Side-chain swaps in a minibinder against a Streptomyces DUF3263 protein

The target was a DUF3263 domain-containing protein from Streptomyces.

Target sequence: MERMEETERTARTGQPVEAEPAESAEPTQPSPSPEPRGLGTRERAVLALERRGSAGPGAKEREIRERLGLAPVRYYQLLNALLDDPRALAHDPVTVNRLRRVREARRAER

Starting binder sequence: PPPRLTEEQVRELYESLLGRPATDSIVSDALAYFDLTGIGSLREAAENQPEVRRAFAELAEEDRRAQ

The predicted pose of the binder on its target:
């Protein structure tokens, strides 16, 4: 009676063997990871600026242009996307949650 | 609380400052800008008009370059 043991190859290879070894192991093994686990340098700098704060709107615009090299509208486009990015939440949950509350309150008053 | 800029007010302000109607994409980006800056009401926009005008001009330029 060849049952399950008879398919011993299939018992371990129970099937989509290729589904297991092929994709998960080779290209992204935990060697020096080329991809950051979270955010890139620019994204981290945006959240750091929001966490630190600025002396006022003019000073903030100058800091955005001079330290980050961004036009302010591009900065806020990036920040808006970051607030919906799980990697940003994982990186700086205090800042992300605060700004989500600010954004939600302002949207609700609109 | 001070009245927040509505979508309609953003369209009107943009058209007043730039001389042409905003596209839907411009309005969406402008709302995010106002939601995330300290410039969130008509009064604050007036107090920060140079910044708002520059922001709108940059949005208009991005829209022209959108392909």
């Amino acid at each position: 009676m060849e049952r399950m043991e008879e398919t011993e190859r299939t018992a371990r290879t129970g099937q989509p063997v290729e589904a297991e070894p092929a994709e998960s192991a080779e290209p992204t093994q935990p060697s020096p990871s080329p991809e950051p686990r979270g955010l890139g340098t620019r994204e981290r700098a945006v959240l750091a600026l929001e966490r630190r704060g600025s002396a006022g709107p003019g000073a903030k615009e100058r800091e955005i242009r001079e330290r980050l090299g961004l036009a302010p509208v591009r900065y806020y486009q990036l920040l808006n996307a970051l607030l919906d990015d799980p990697r940003a939440l994982a990186h700086d949950p205090v800042t992300v949650n605060r700004l989500r509350r600010v954004r939600e309150a302002r949207r609700a008053e609109r | 609380p001070p009245p927040r800029l509505t979508e309609e007010q953003v369209r009107e302000l943009y058209e007043s400052l730039l001389g042409r109607p905003a596209t839907d994409s411009i309005v969406s980006d402008a709302l995010a800008y106002f939601d995330l800056t300290g410039i969130g009401s008509l009064r604050e926009a007036a107090e920060n008009q140079p910044e708002v005008r520059r922001a709108f001009a940059e949005l208009a330029e991005e829209d022209r370059r959108a392909q």

All structures and binding outcomes here were predicted by computer, and none was measured.

The first mutant was R4->Q/L31->D. Binder R4 had rested against target R106 and E109, and binder L31 against target R110. Once these swaps were made, the binder was predicted to hold the target more loosely. Q4 removed the repulsion with R106 and D31 formed a salt bridge with R110, so the contacts did not explain the loss. The start remained the working design.

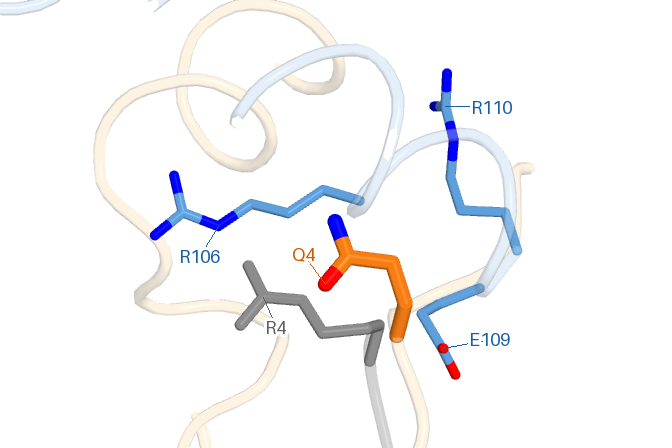
R4->Q beside target R106, E109 and R110, with the old side chain gray, the new one orange and target residues blue. Throughout, dashed lines are the polar contacts of just the one model drawn; the discussion ignores those that don't recur across predictions.

T6->S/L31->D changed binder T6, which only grazed target R110, and L31, which lay against it. With both in place, modelled binding fell far below that of the working design. S6 still grazed R110 and D31 paired with it, but binder D35 lost its own salt bridge there. The two aspartates may have competed for the arginine in this setting.

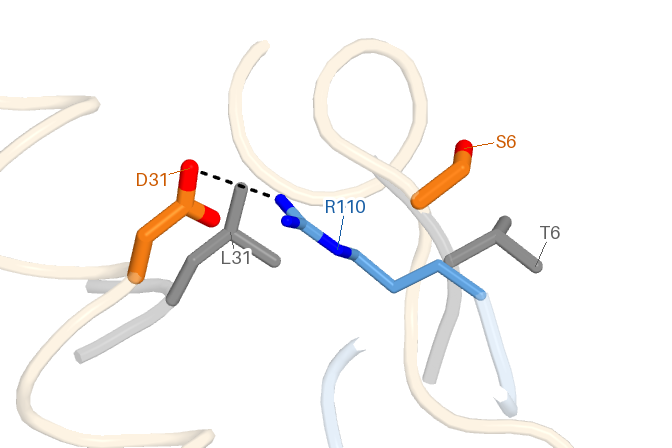
L31->D and T6->S with target R110.

R4->Y/L36->E/R54->Y replaced binder R4, beside target R106 and E109; L36, nestled among target Y76, L79, N80 and R103; and R54, paired with target E61. The prediction was a large loss in affinity. No reliable bound arrangement emerged. Burying a charge in the largely nonpolar site of L36 was a plausible cause, though the swaps were not separated.

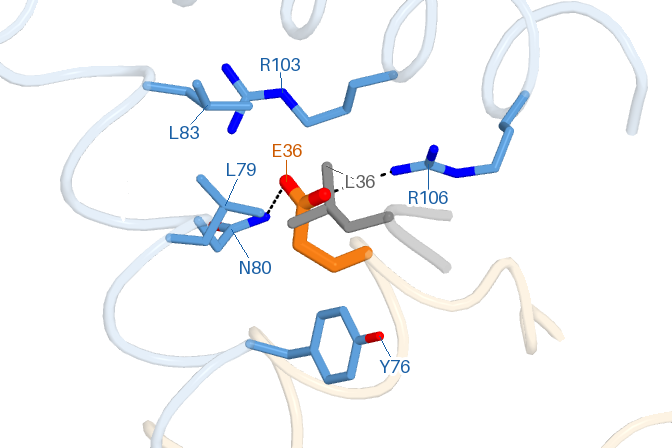
L36->E among target Y76, L79, N80, L83 and R103.

L36->V/T37->L altered the same leucine and binder T37, which touched target Y76 and made a backbone hydrogen bond to target R106. Recognition of the target was expected to deteriorate sharply. The binder could not be placed with confidence. Valine is shorter than leucine and less suited to a helix, which may have contributed.

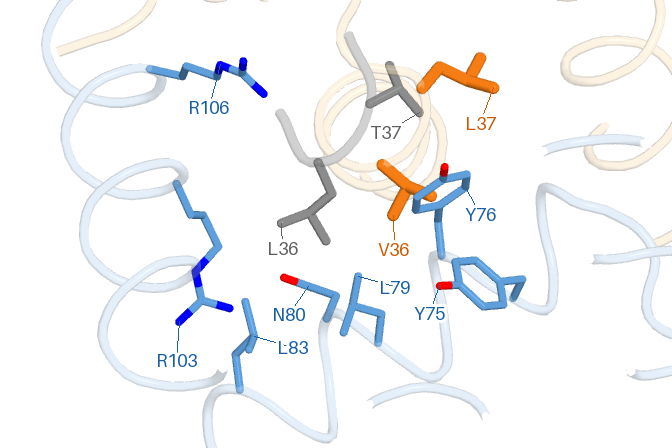
L36->V/T37->L laid onto the earlier design's pose, near target Y76, L79, N80, R103 and R106.

R4->D/D29->Y/L36->M revisited binder R4 and L36 and also replaced D29, which hydrogen-bonded to target Q77. With these swaps, the binder was predicted to bind far more loosely. Its position was again uncertain, leaving no contacts to show which swap was responsible.

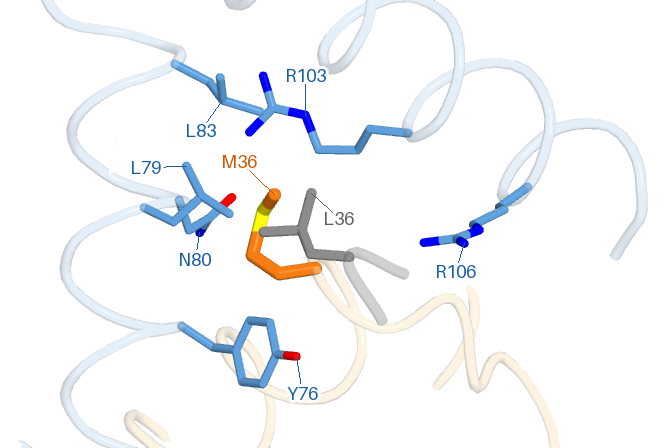
L36->M among target Y76, L79, N80, L83 and R103.

T6->W enlarged a binder loop residue that had scarcely reached target R110. This mutant was computed to underperform the working design. The tryptophan lay against R110, but binder L31 lost its contact there and binder E62 lost its hydrogen bond to target Q77. The ring may have displaced more useful interactions than it supplied.

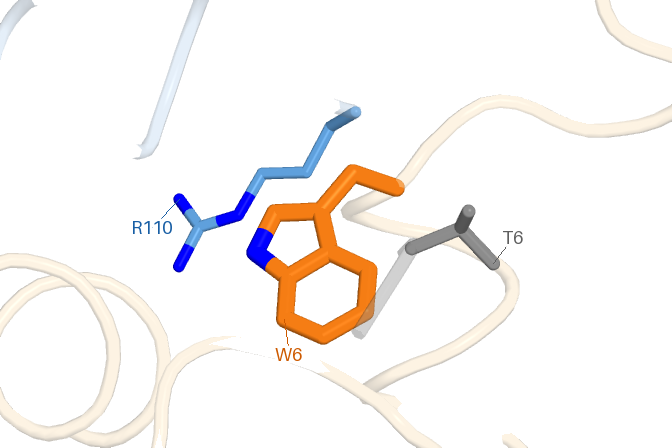
T6->W beside target R110.

T37->S/Q49->R/E62->Q changed binder T37, next to target Y76 and R106; Q49, which had no lasting target contact; and E62, which formed a salt bridge with target R74 and a hydrogen bond with Q77. The result was a predicted gain in affinity, and this became the working design. S37 stayed against Y76 without the bond to R106, while Q62 kept both partners without the salt bridge. Binder L36 now also reached target L83. The smaller serine perhaps let its neighbor settle deeper, but no swap could be credited alone.

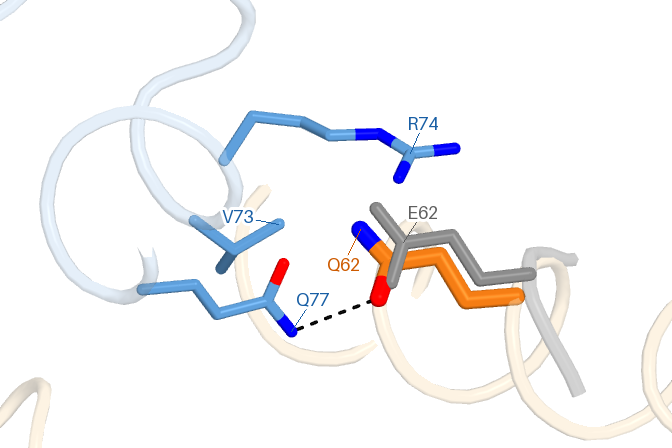
E62->Q with target V73, R74 and Q77.

R4->Q/E51->I replaced binder R4, which now paired with target E109 while close to R106, and E51, which touched target G58 near E61. Recognition was predicted to improve, and both swaps were carried forward. Q4 lay against target E109 and R110, I51 met target P57, and binder Y33 gained a hydrogen bond to E61. Relief of like-charge repulsion and a nonpolar partner for the proline were likely reasons.

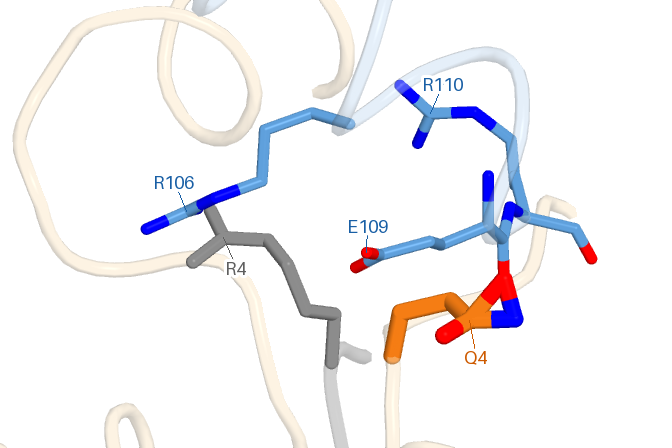
R4->Q with target R106, E109 and R110.

E58->Q neutralized a binder glutamate paired with target R65. After this swap, the binder was predicted to bind about as before, and it was not kept. Q58 touched target A71 and V73 and hydrogen-bonded to the V73 backbone, which may have offset the lost salt bridge.

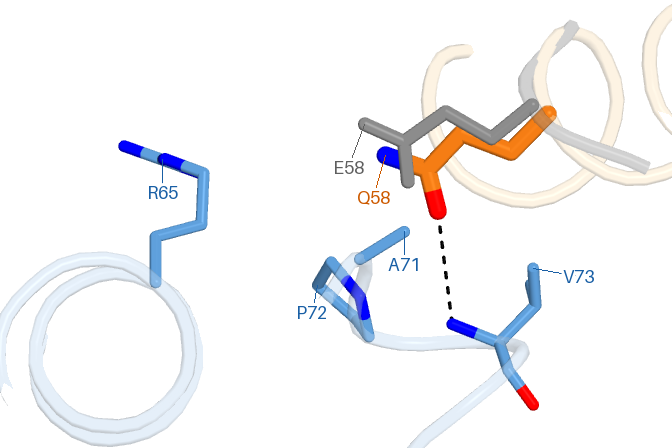
E58->Q near target R65, A71, P72 and V73.

L31->D was then made alone, at the binder leucine resting on target R110. With it in place, the binder outperformed the working design in predicted binding and replaced it. D31 formed a salt bridge with R110, and binder Q4 gained a hydrogen bond to target R106. An acid probably suited this arginine-rich patch. The earlier losses with D31 suggested that its value depended on the surrounding sequence.

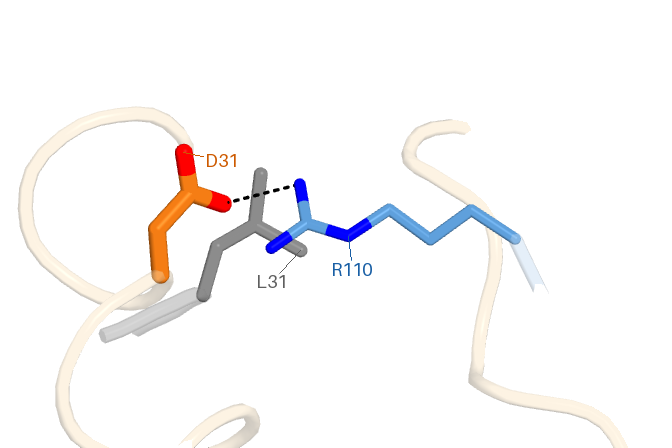
L31->D beside target R110.

L36->N/Q62->H changed binder L36, surrounded by target Y76, L79, N80, L83 and R103, and Q62, hydrogen-bonded to target Q77. The computed outcome was a large loss in affinity. The binder shifted, N36 only brushed Y76 and N80, and H62 found no stable partner. A small polar side chain probably could not replace the leucine as an anchor.

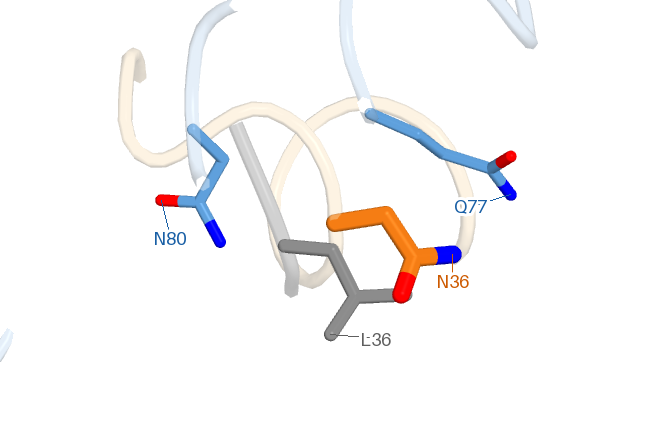
L36->N near target Q77 and N80, with the old binder laid onto the new pose.

I51->K/Q62->Y exchanged the binder residues touching target P57 and Q77, respectively. Recognition was expected to deteriorate. K51 only skimmed target P57, G58 and E61, while Y62 traded the bond to Q77 for a hydrogen bond and packing with target R74. Either the weaker proline contact or the change of partner could have been responsible.

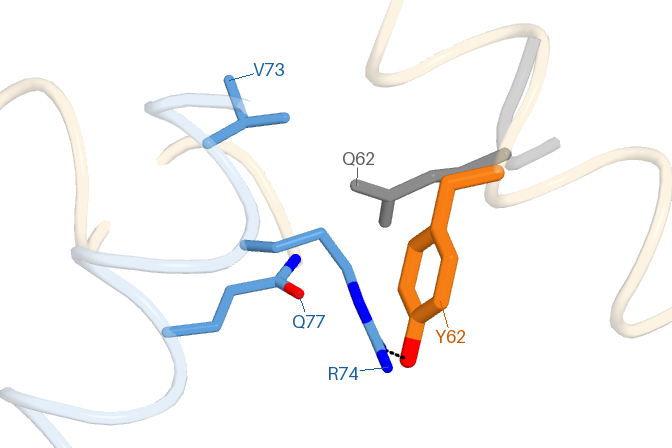
Q62->Y with target V73, R74 and Q77.

Q4->R restored the original residue where binder Q4 touched target R106, E109 and R110 and hydrogen-bonded to R106. With arginine back, predicted binding was about the same, and Q4 stayed. R4 kept the packing and a backbone bond to E109 but lost the bond to R106. This tolerance suggested that E51->I had supplied most of the earlier joint gain, although the background had since changed.

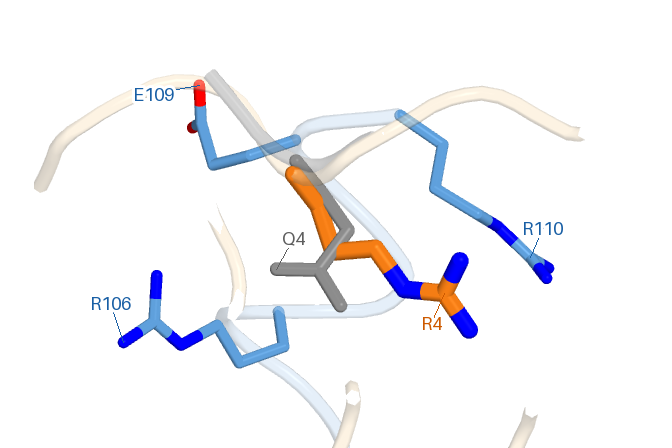
Q4->R with target R106, E109 and R110.

Q4->Y/S28->A/A32->I changed that same glutamine, binder S28, which had no regular target contact, and A32, which sat against target Y76, Q77 and N80. The mutant roughly matched the working design in modelled binding and was set aside. Y4 touched target R106 and E109, A28 stayed uninvolved, and I32 kept the alanine's partners. These positions appeared tolerant, unless opposing effects had cancelled.

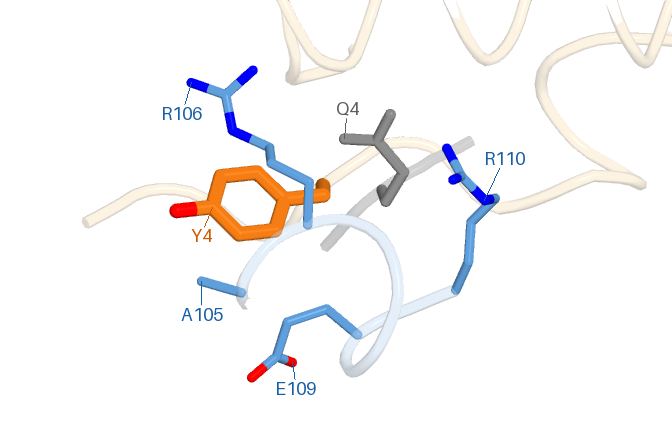
Q4->Y near target A105, R106, E109 and R110.

P1->K/G38->W/N48->L replaced binder P1, which had no settled contact; G38, whose backbone bonded to target R106; and N48, which touched target P57. A large loss in affinity was predicted. K1 remained free, L48 stayed on P57, and W38 lay against target G56 and P57. Binder Q4 and E44 lost their bonds to R106, although the backbones of F34 and S37 gained some. Replacing a flexible glycine with a bulky ring may have distorted the loop.

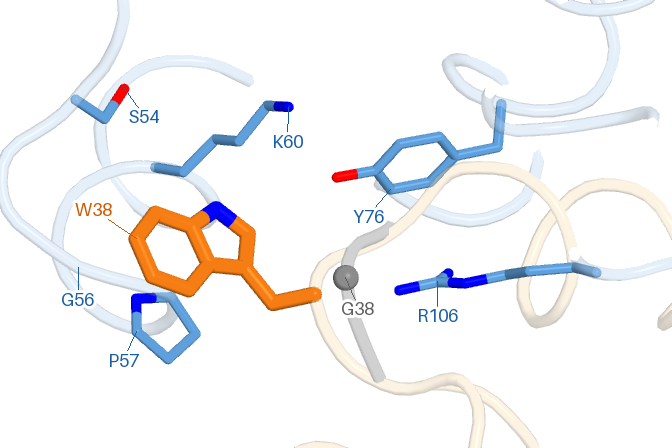
G38->W near target G56, P57, K60, Y76 and R106.

L5->F/L36->F enlarged binder L5, which grazed target R110, and L36, in its pocket beside target Y76 and N80. Recognition was predicted to deteriorate greatly. F5 made no lasting contact. F36 reached further, to target L99 and V102, but left N80, and binder D29 and A32 lost contacts with target Q77. The ring may have been too large for the helix to seat properly.

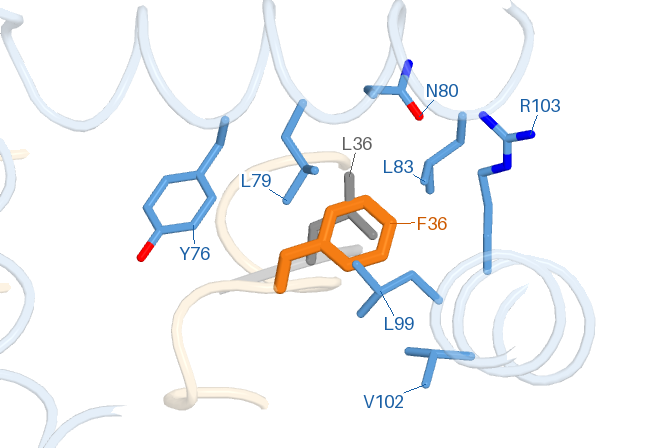
L36->F among target Y76, L79, N80, L83, L99, V102 and R103.

I51->E/L59->M/A66->R changed binder I51 on target P57, L59 on target V73, and A66, which had no consistent partner. Once these swaps were made, the binder was predicted to bind far more loosely. E51 lost the proline contact, M59 stayed on V73, and R66 approached the like-charged target R74. Lost packing and added repulsion probably both contributed.

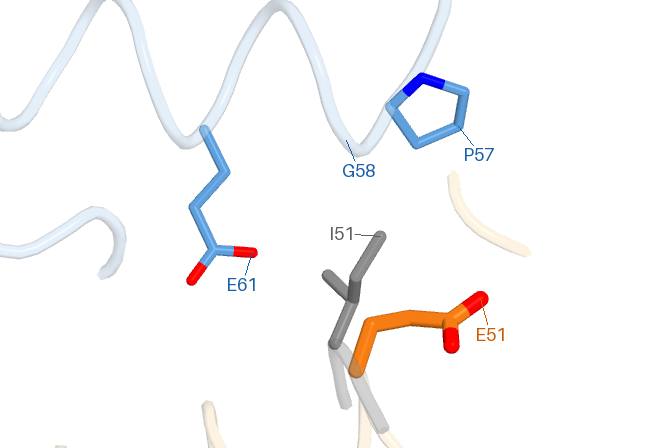
I51->E near target P57, G58 and E61.

The best design overall carried R4->Q/L31->D/T37->S/Q49->R/E51->I/E62->Q. It was predicted to bind far better than the start, with a confidently modelled interface.

Final binder sequence: PPPQLTEEQVRELYESLLGRPATDSIVSDADAYFDLSGIGSLREAAENRPIVRRAFAELAEQDRRAQ

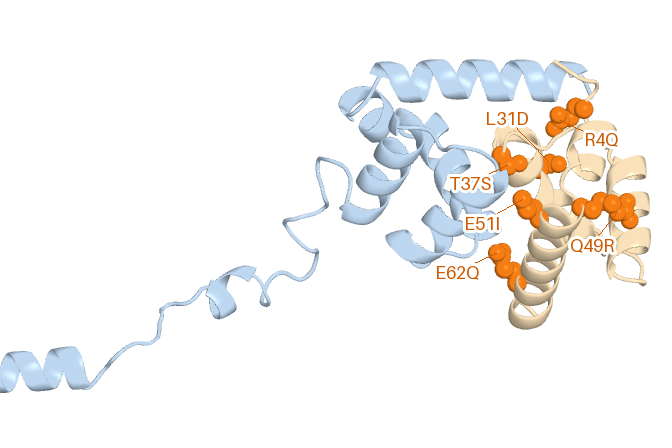
The final complex, with the target pale blue, the binder pale orange and side chains that differ from the start as orange spheres.

The predictions favored leucine at binder position 36, in the pocket formed by target Y76, L79, N80, L83 and R103. Every mutant that replaced it fared far worse, though each carried other swaps. They also favored acids facing the target's arginines: binder D31 at R110, D35 at R107 and R110, and E44 at R106. Of these, only D31 was tested, and its gain appeared only in the later background.

Elsewhere, the favored binder had nonpolar I51 against target P57, neutral polar Q62 bonded to target Q77, and small S37 and G38 in the loop beside the anchor, all inferred from combined swaps. Binder positions 4, 32 and 58 appeared to allow some variety. The predictions argued against tryptophan at binder position 6 and, less directly, against bulk at 38, either charge at 51, and added positive charge near target R74.